# Mutating an antibody Fv against ComFB

The target is the competence protein ComFB from Spirochaetota.

Target sequence: MSIKDSYDFQNLVNETERLVLEHLEKELQKDYAKDFCKCQECVLDMAAYALNSLKPVYRVSLLGKLYAHNLDDTEYGEEVSSAVRKAVLKIAENPSHD

Starting Fv, numbered sequentially along each chain: VH: EVKLVESGGGLVQPGGSLKLSCATSGFTFSKSIMYWVRQNSEKRLEWVAFILGSGGRAFYADIVKGRFTISRDNAKNTLYLQMSRLKSEDTAMYYCTRVAEVILDSGILVFFLEDWGQGTLVTVSA VL: DIQMTQTTSSLSASLGDRVTISCRASQDVIKNVNWYQQKPDGTVKLLIFYASNLASGVPSRFSGSGSGTDYSLTISNLEQEDIATYFCQQDYDLQQTFGGGTKLEIL

All structures and binding effects here are computed estimates that still need experimental testing.

## Variant 1

The predicted effect of heavy-chain L52F + F111A on binding was roughly neutral, so the starting design remained the current lead. In CDR-H2, F52 packed against target L66, H69 and N70, which leucine had only grazed. In CDR-H3, A111 still touched target Y67, but heavy-chain Y35 stopped packing there. Gains and losses may have cancelled.

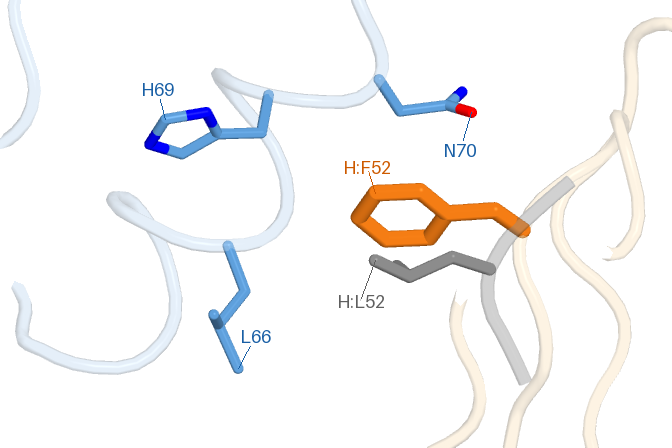
Heavy-chain L52F beside target L66, H69 and N70, with the old side chain gray, the new one orange and target residues blue. Dashes in these pictures mark polar contacts in a single prediction; some don't hold up in repeat predictions, and the text doesn't count them.

## Variant 2

Grafting light-chain Y92F + L94F onto the current lead improved its predicted grip, and both CDR-L3 mutations were carried forward. Position 92 traded a hydrogen bond to target N11 for packing, while keeping its backbone bonds to target L62 and L63. F94, like leucine, lay against target L66. Nonpolar rings plausibly suited this leucine-rich helix, though neither mutation was tested alone.

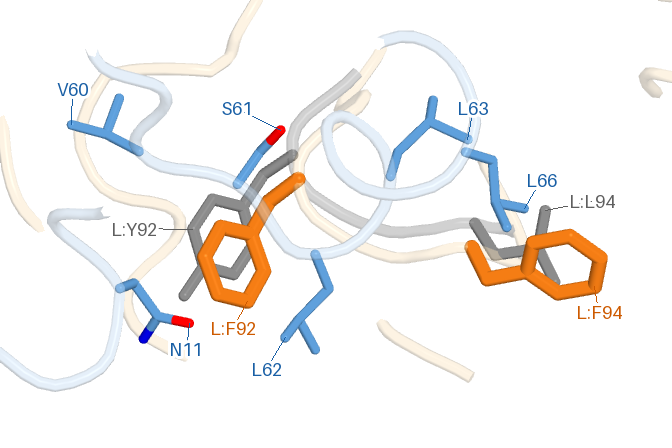
Light-chain Y92F + L94F beside target N11, V60, S61, L62, L63 and L66.

## Variant 3

For heavy-chain G107W + F111Y, computed binding fell below that of the current lead. In CDR-H3, W107 kept glycine's backbone bond to target Y58 and added packing on target K55, P56 and Y58, while Y111 stayed on target Y67. However, heavy-chain D105 lost its backbone bond to target K55, suggesting that the added bulk shifted the loop.

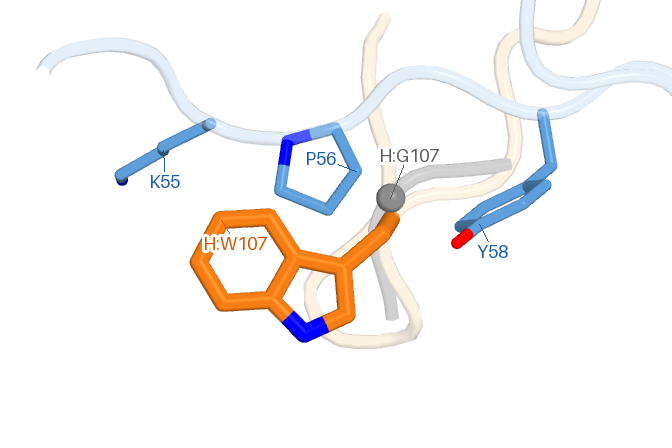
Heavy-chain G107W beside target K55, P56 and Y58.

## Variant 4

Heavy-chain G53V + E101S with light-chain D93E had an unfavorable predicted effect. In CDR-H2, valine replaced glycine's backbone bond to target N70 with packing, perhaps because a branched residue restricts the backbone. The shorter S101 in CDR-H3 lost contact with target T74. Light-chain position 93 remained at the fringe of target L62 and L63.

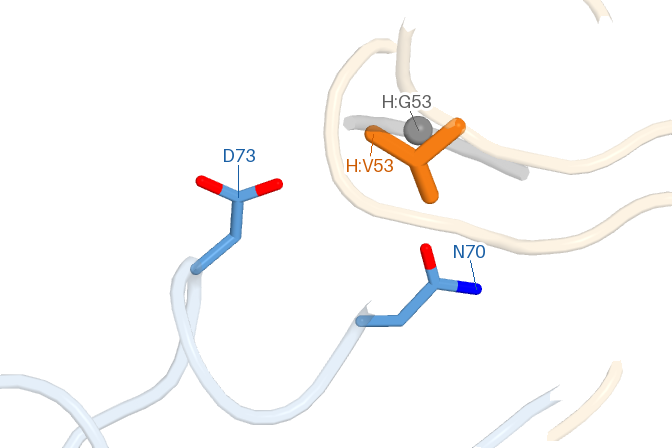
Heavy-chain G53V beside target N70 and D73.

## Variant 5

Adding heavy-chain S54D + G107A + L109I loosened the modelled grip. D54 lost serine's backbone bonds to target N70 and D73, possibly through repulsion between the aspartates. A107 and I109 kept their backbone bonds to target Y58, and alanine added packing on target P56. Position 109 exchanged target L71 for R59.

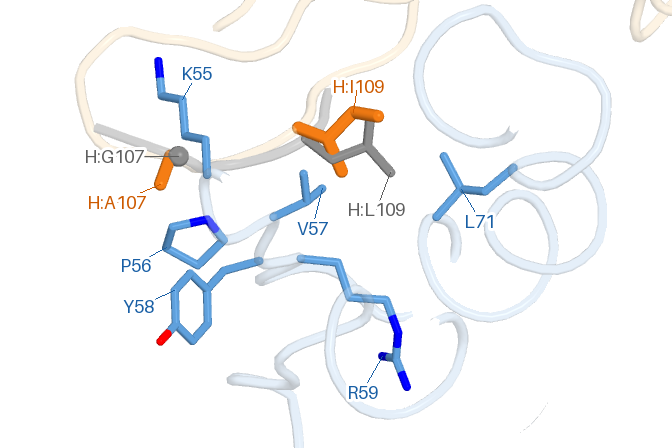
Heavy-chain L109I + G107A beside target K55, P56, V57, Y58, R59 and L71.

## Variant 6

With heavy-chain L109I and light-chain D91A, predicted binding was about level with the current lead, which was retained. I109 again exchanged target L71 for R59, while position 91 in CDR-L3 still only skimmed target S61 and L63. Isoleucine thus seemed tolerable, pointing to S54D or G107A as the likelier liability in variant 5.

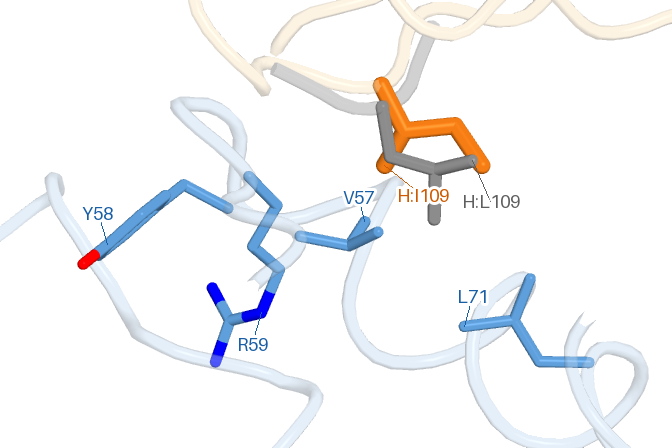
Heavy-chain L109I beside target V57, Y58, R59 and L71.

## Variant 7

The computed effect of heavy-chain E101K with light-chain D93F was unfavorable. K101 reached target L71 as well as T74, and the previously peripheral position 93 now packed on target L62. Yet heavy-chain I103 lost target Y76. That loss or the altered charge may have outweighed the extra packing.

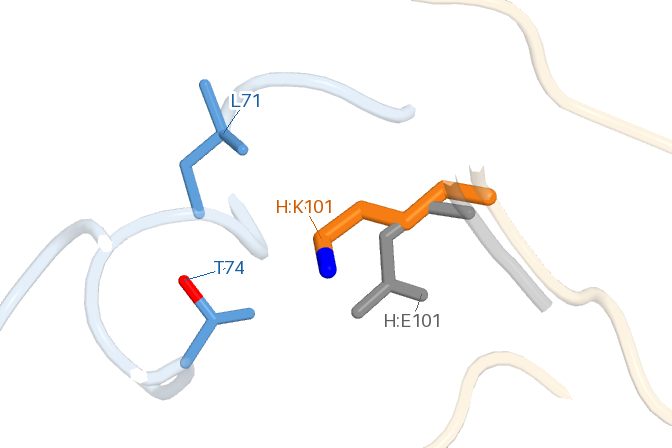
Heavy-chain E101K beside target L71 and T74.

## Variant 8

Introducing heavy-chain L104W + G107R sharply weakened the predicted grip. In the current lead's CDR-H3, L104 brushed target K55 and G107 paired its backbone with target Y58. The variant could not be placed reliably on the target, so crowding, or repulsion between arginine and target K55, remained conjecture.

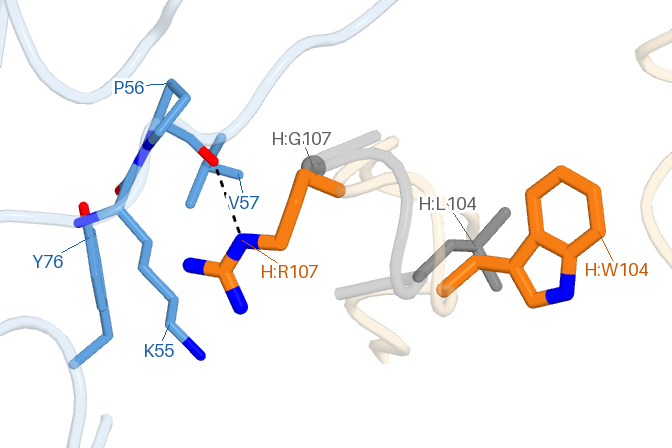
Heavy-chain G107R + L104W beside target K55, P56, V57 and Y76.

## Variant 9

For heavy-chain F50G with light-chain D91N, computed binding roughly matched the current lead, which stayed in place. Removing the CDR-H2 ring erased its packing on target L63, L66 and Y67, while N91 remained marginal. Heavy-chain R57 gained contact with target L66, and heavy-chain F59 and V99 with target Y67, which may have compensated.

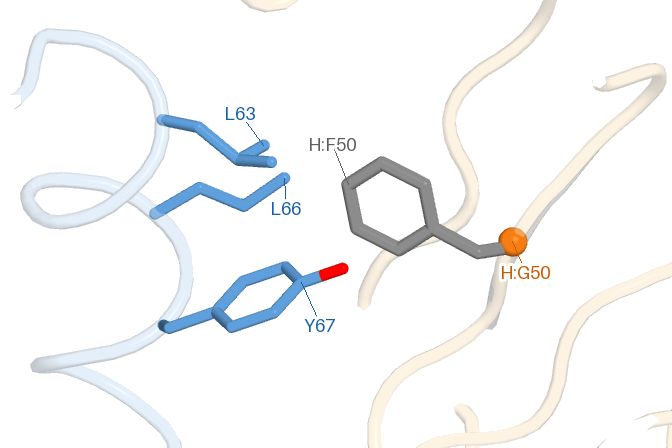
Heavy-chain F50G beside target L63, L66 and Y67.

## Variant 10

Heavy-chain L52F with light-chain I30T + F92Y had a strongly unfavorable predicted effect. F52 packed on target L66 and N70, but heavy-chain K31 and G53 lost their backbone bonds to that asparagine. T30 in CDR-L1 and the restored Y92 both lost touch with target N11. Since L52F had appeared in a neutral variant, the more polar light-chain pair was suspect, though not isolated.

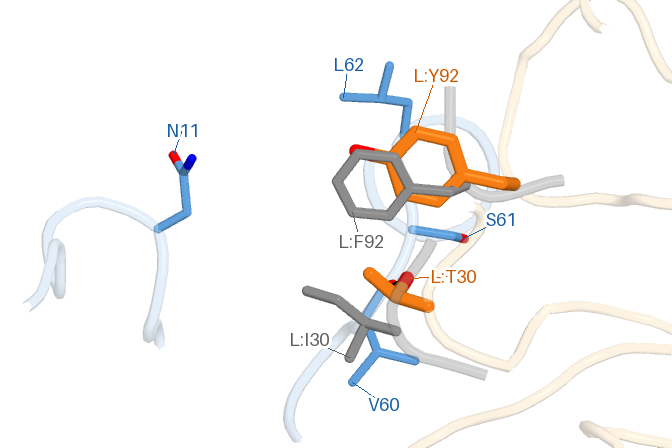
Light-chain F92Y + I30T beside target N11, V60, S61 and L62.

## Variant 11

Grafting on heavy-chain F50L + V99A + F111L tightened the modelled grip, making this the current lead. L50 gave up phenylalanine's packing and only grazed target L63, position 99 had no stable contact before or after, and L111 stayed on target Y67. Heavy-chain Y35 lost its hydrogen bond to target Y67, while heavy-chain L52, E101 and I103 gained packing on target L66, Y67 and L71, respectively. Together, the smaller side chains may have let the helix settle more comfortably.

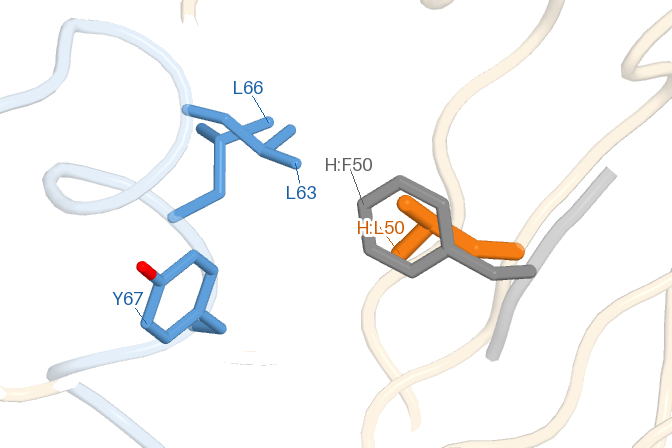
Heavy-chain F50L beside target L63, L66 and Y67.

## Variant 12

With heavy-chain S30G + I103H, predicted binding dropped far below the current lead. S30 in CDR-H1 had scarcely reached target D73, whereas I103 had nestled against target V57, L71 and Y76. No trustworthy complex emerged, but a polar histidine would plausibly suit that hydrophobic patch poorly.

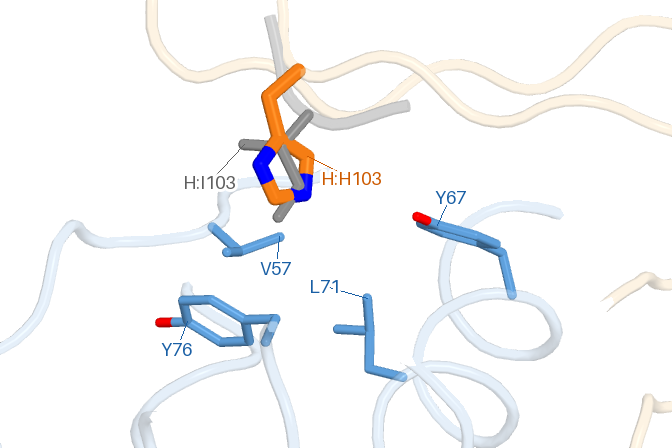
Heavy-chain I103H beside target V57, Y67, L71 and Y76.

## Variant 13

The computed effect of heavy-chain L111M with light-chain N32Y was about neutral, and neither was kept. M111 added target L63 to its contact with target Y67. In CDR-L1, Y32 swapped a hydrogen bond to the target V60 backbone for packing on target V60 and S61. Light-chain Y50 lost target V60, so contacts seemed mostly redistributed.

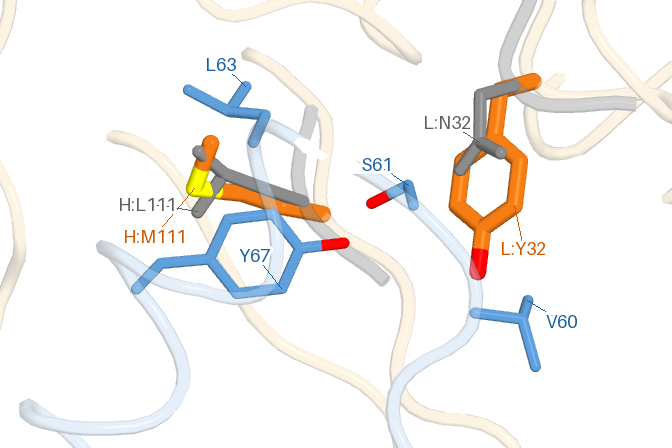
Light-chain N32Y and heavy-chain L111M beside target V60, S61, L63 and Y67.

## Variant 14

Adding heavy-chain S54Y + F59M with light-chain I30Y left the predicted grip about unchanged, and the current lead stood. Y54 kept serine's backbone bonds and added packing on target H69, D72 and D73. M59 preserved the CDR-H2 contact with target L66. Y30 left target V60 to hydrogen-bond with target D8, while light-chain F94 lost target L66, perhaps offsetting the gains.

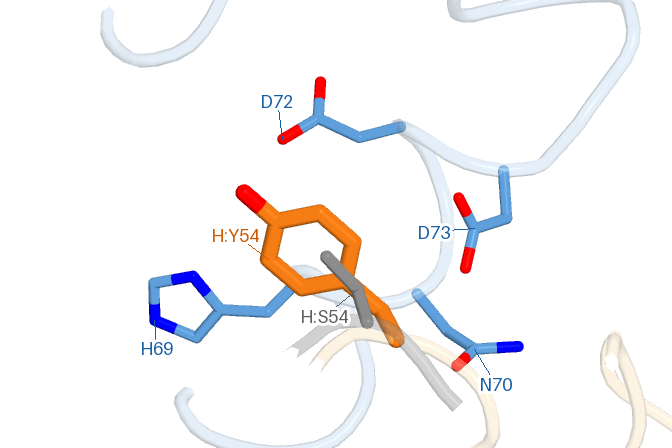
Heavy-chain S54Y beside target H69, N70, D72 and D73.

## Variant 15

For heavy-chain S54T + G55T, computed binding exceeded that of the current lead, and both CDR-H2 mutations were carried forward. T54 gave up the backbone bond to target N70 but held target D73 through both backbone and side chain. T55 brushed target H69, where glycine had made no lasting contact. A hydroxyl donor suits a carboxylate, which may explain the pair's gain.

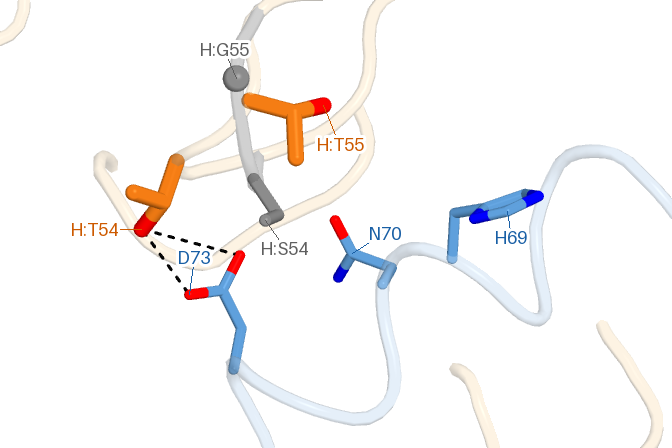
Heavy-chain S54T + G55T beside target H69, N70 and D73.

## Variant 16

Heavy-chain L52E with light-chain F94Y had an unfavorable predicted effect. Position 52 remained loosely associated with the target helix but no longer grazed target Y67. Y94 kept target L62, L63 and L66 but lost K65. These small changes explained little, although placing polar groups near leucines may have been costly.

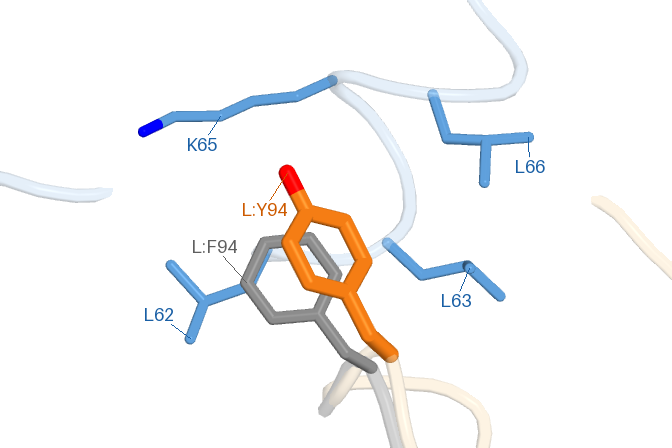
Light-chain F94Y beside target L62, L63, K65 and L66.

## Variant 17

Introducing heavy-chain L50E + L104Q with light-chain Y50T greatly loosened the modelled grip. The two leucines had lightly touched target L63 and K55, respectively, and the CDR-L2 tyrosine had packed on target V60. The variant's placement was too uncertain to interpret, but burying a glutamate and removing a ring were both plausible penalties.

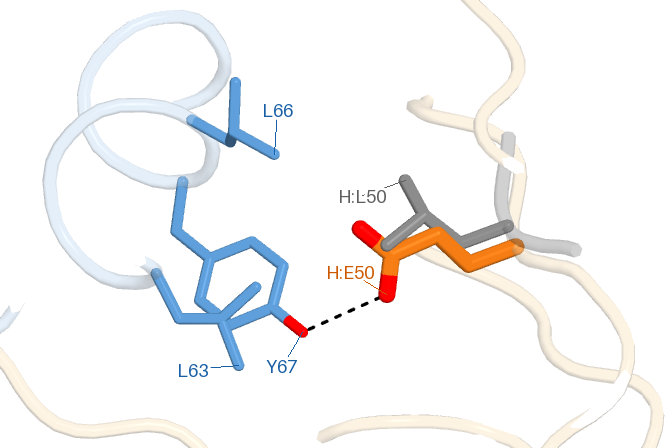
Heavy-chain L50E beside target L63, L66 and Y67.

## Variant 18

With heavy-chain F59M + I103F, predicted binding was far weaker than for the current lead. M59 still packed on target L66, while F103 kept target V57 but exchanged target Y76 for L71. Because F59M had appeared in neutral variant 14, the ring at 103 was the likelier cause, suggesting that this patch selects for shape as well as hydrophobicity.

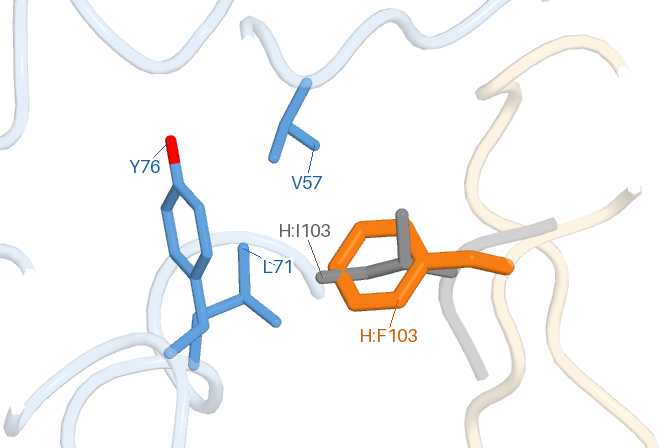
Heavy-chain I103F beside target V57, L71 and Y76.

## The final design

Variant 15 was the best overall, with a confidently modelled interface and far better predicted binding than the start. It combined heavy-chain F50L + S54T + G55T + V99A + F111L with light-chain Y92F + L94F.

Final sequence: VH: EVKLVESGGGLVQPGGSLKLSCATSGFTFSKSIMYWVRQNSEKRLEWVALILGTTGRAFYADIVKGRFTISRDNAKNTLYLQMSRLKSEDTAMYYCTRAAEVILDSGILVLFLEDWGQGTLVTVSA VL: DIQMTQTTSSLSASLGDRVTISCRASQDVIKNVNWYQQKPDGTVKLLIFYASNLASGVPSRFSGSGSGTDYSLTISNLEQEDIATYFCQQDFDFQQTFGGGTKLEIL

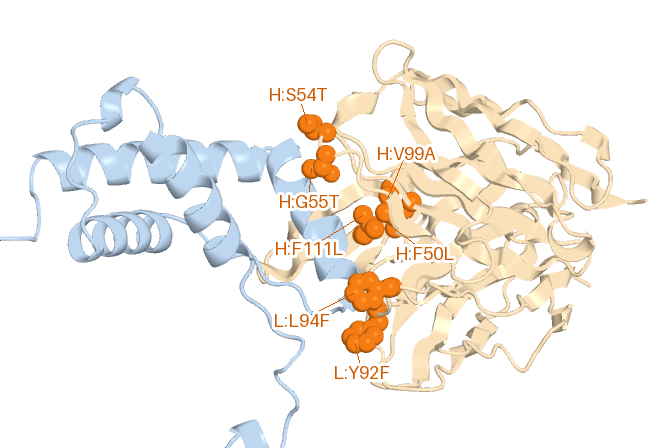
The final complex, with the target pale blue, the binder pale orange and side chains that differ from the start as orange spheres.

## What ComFB wants from a binder

The predictions favored nonpolar cover for the target helix from L62 to Y67: phenylalanines at light-chain 92 and 94, supported by heavy-chain I33, F59 and L111. Heavy-chain 50 and 111 did not need rings. Further along, they favored backbone bonds from heavy-chain K31 and G53 to target N70, and threonine at heavy-chain 54 facing target D73.

In CDR-H3, they favored isoleucine at 103 against target V57 and Y76, with glycine at 107 and an aliphatic residue at 109 pairing their backbones with target Y58. Heavy-chain I108 and light-chain I30, N32 and Y50 surrounded target V60.

Although mutations were always tested in combination, the predictions argued against enlarging heavy-chain G53 or G107, placing rings at heavy-chain 103, adding hydroxyls to light-chain F92 or F94, and introducing acids at heavy-chain 50, 52 or 54. Extra packing alone did not reliably improve predicted binding.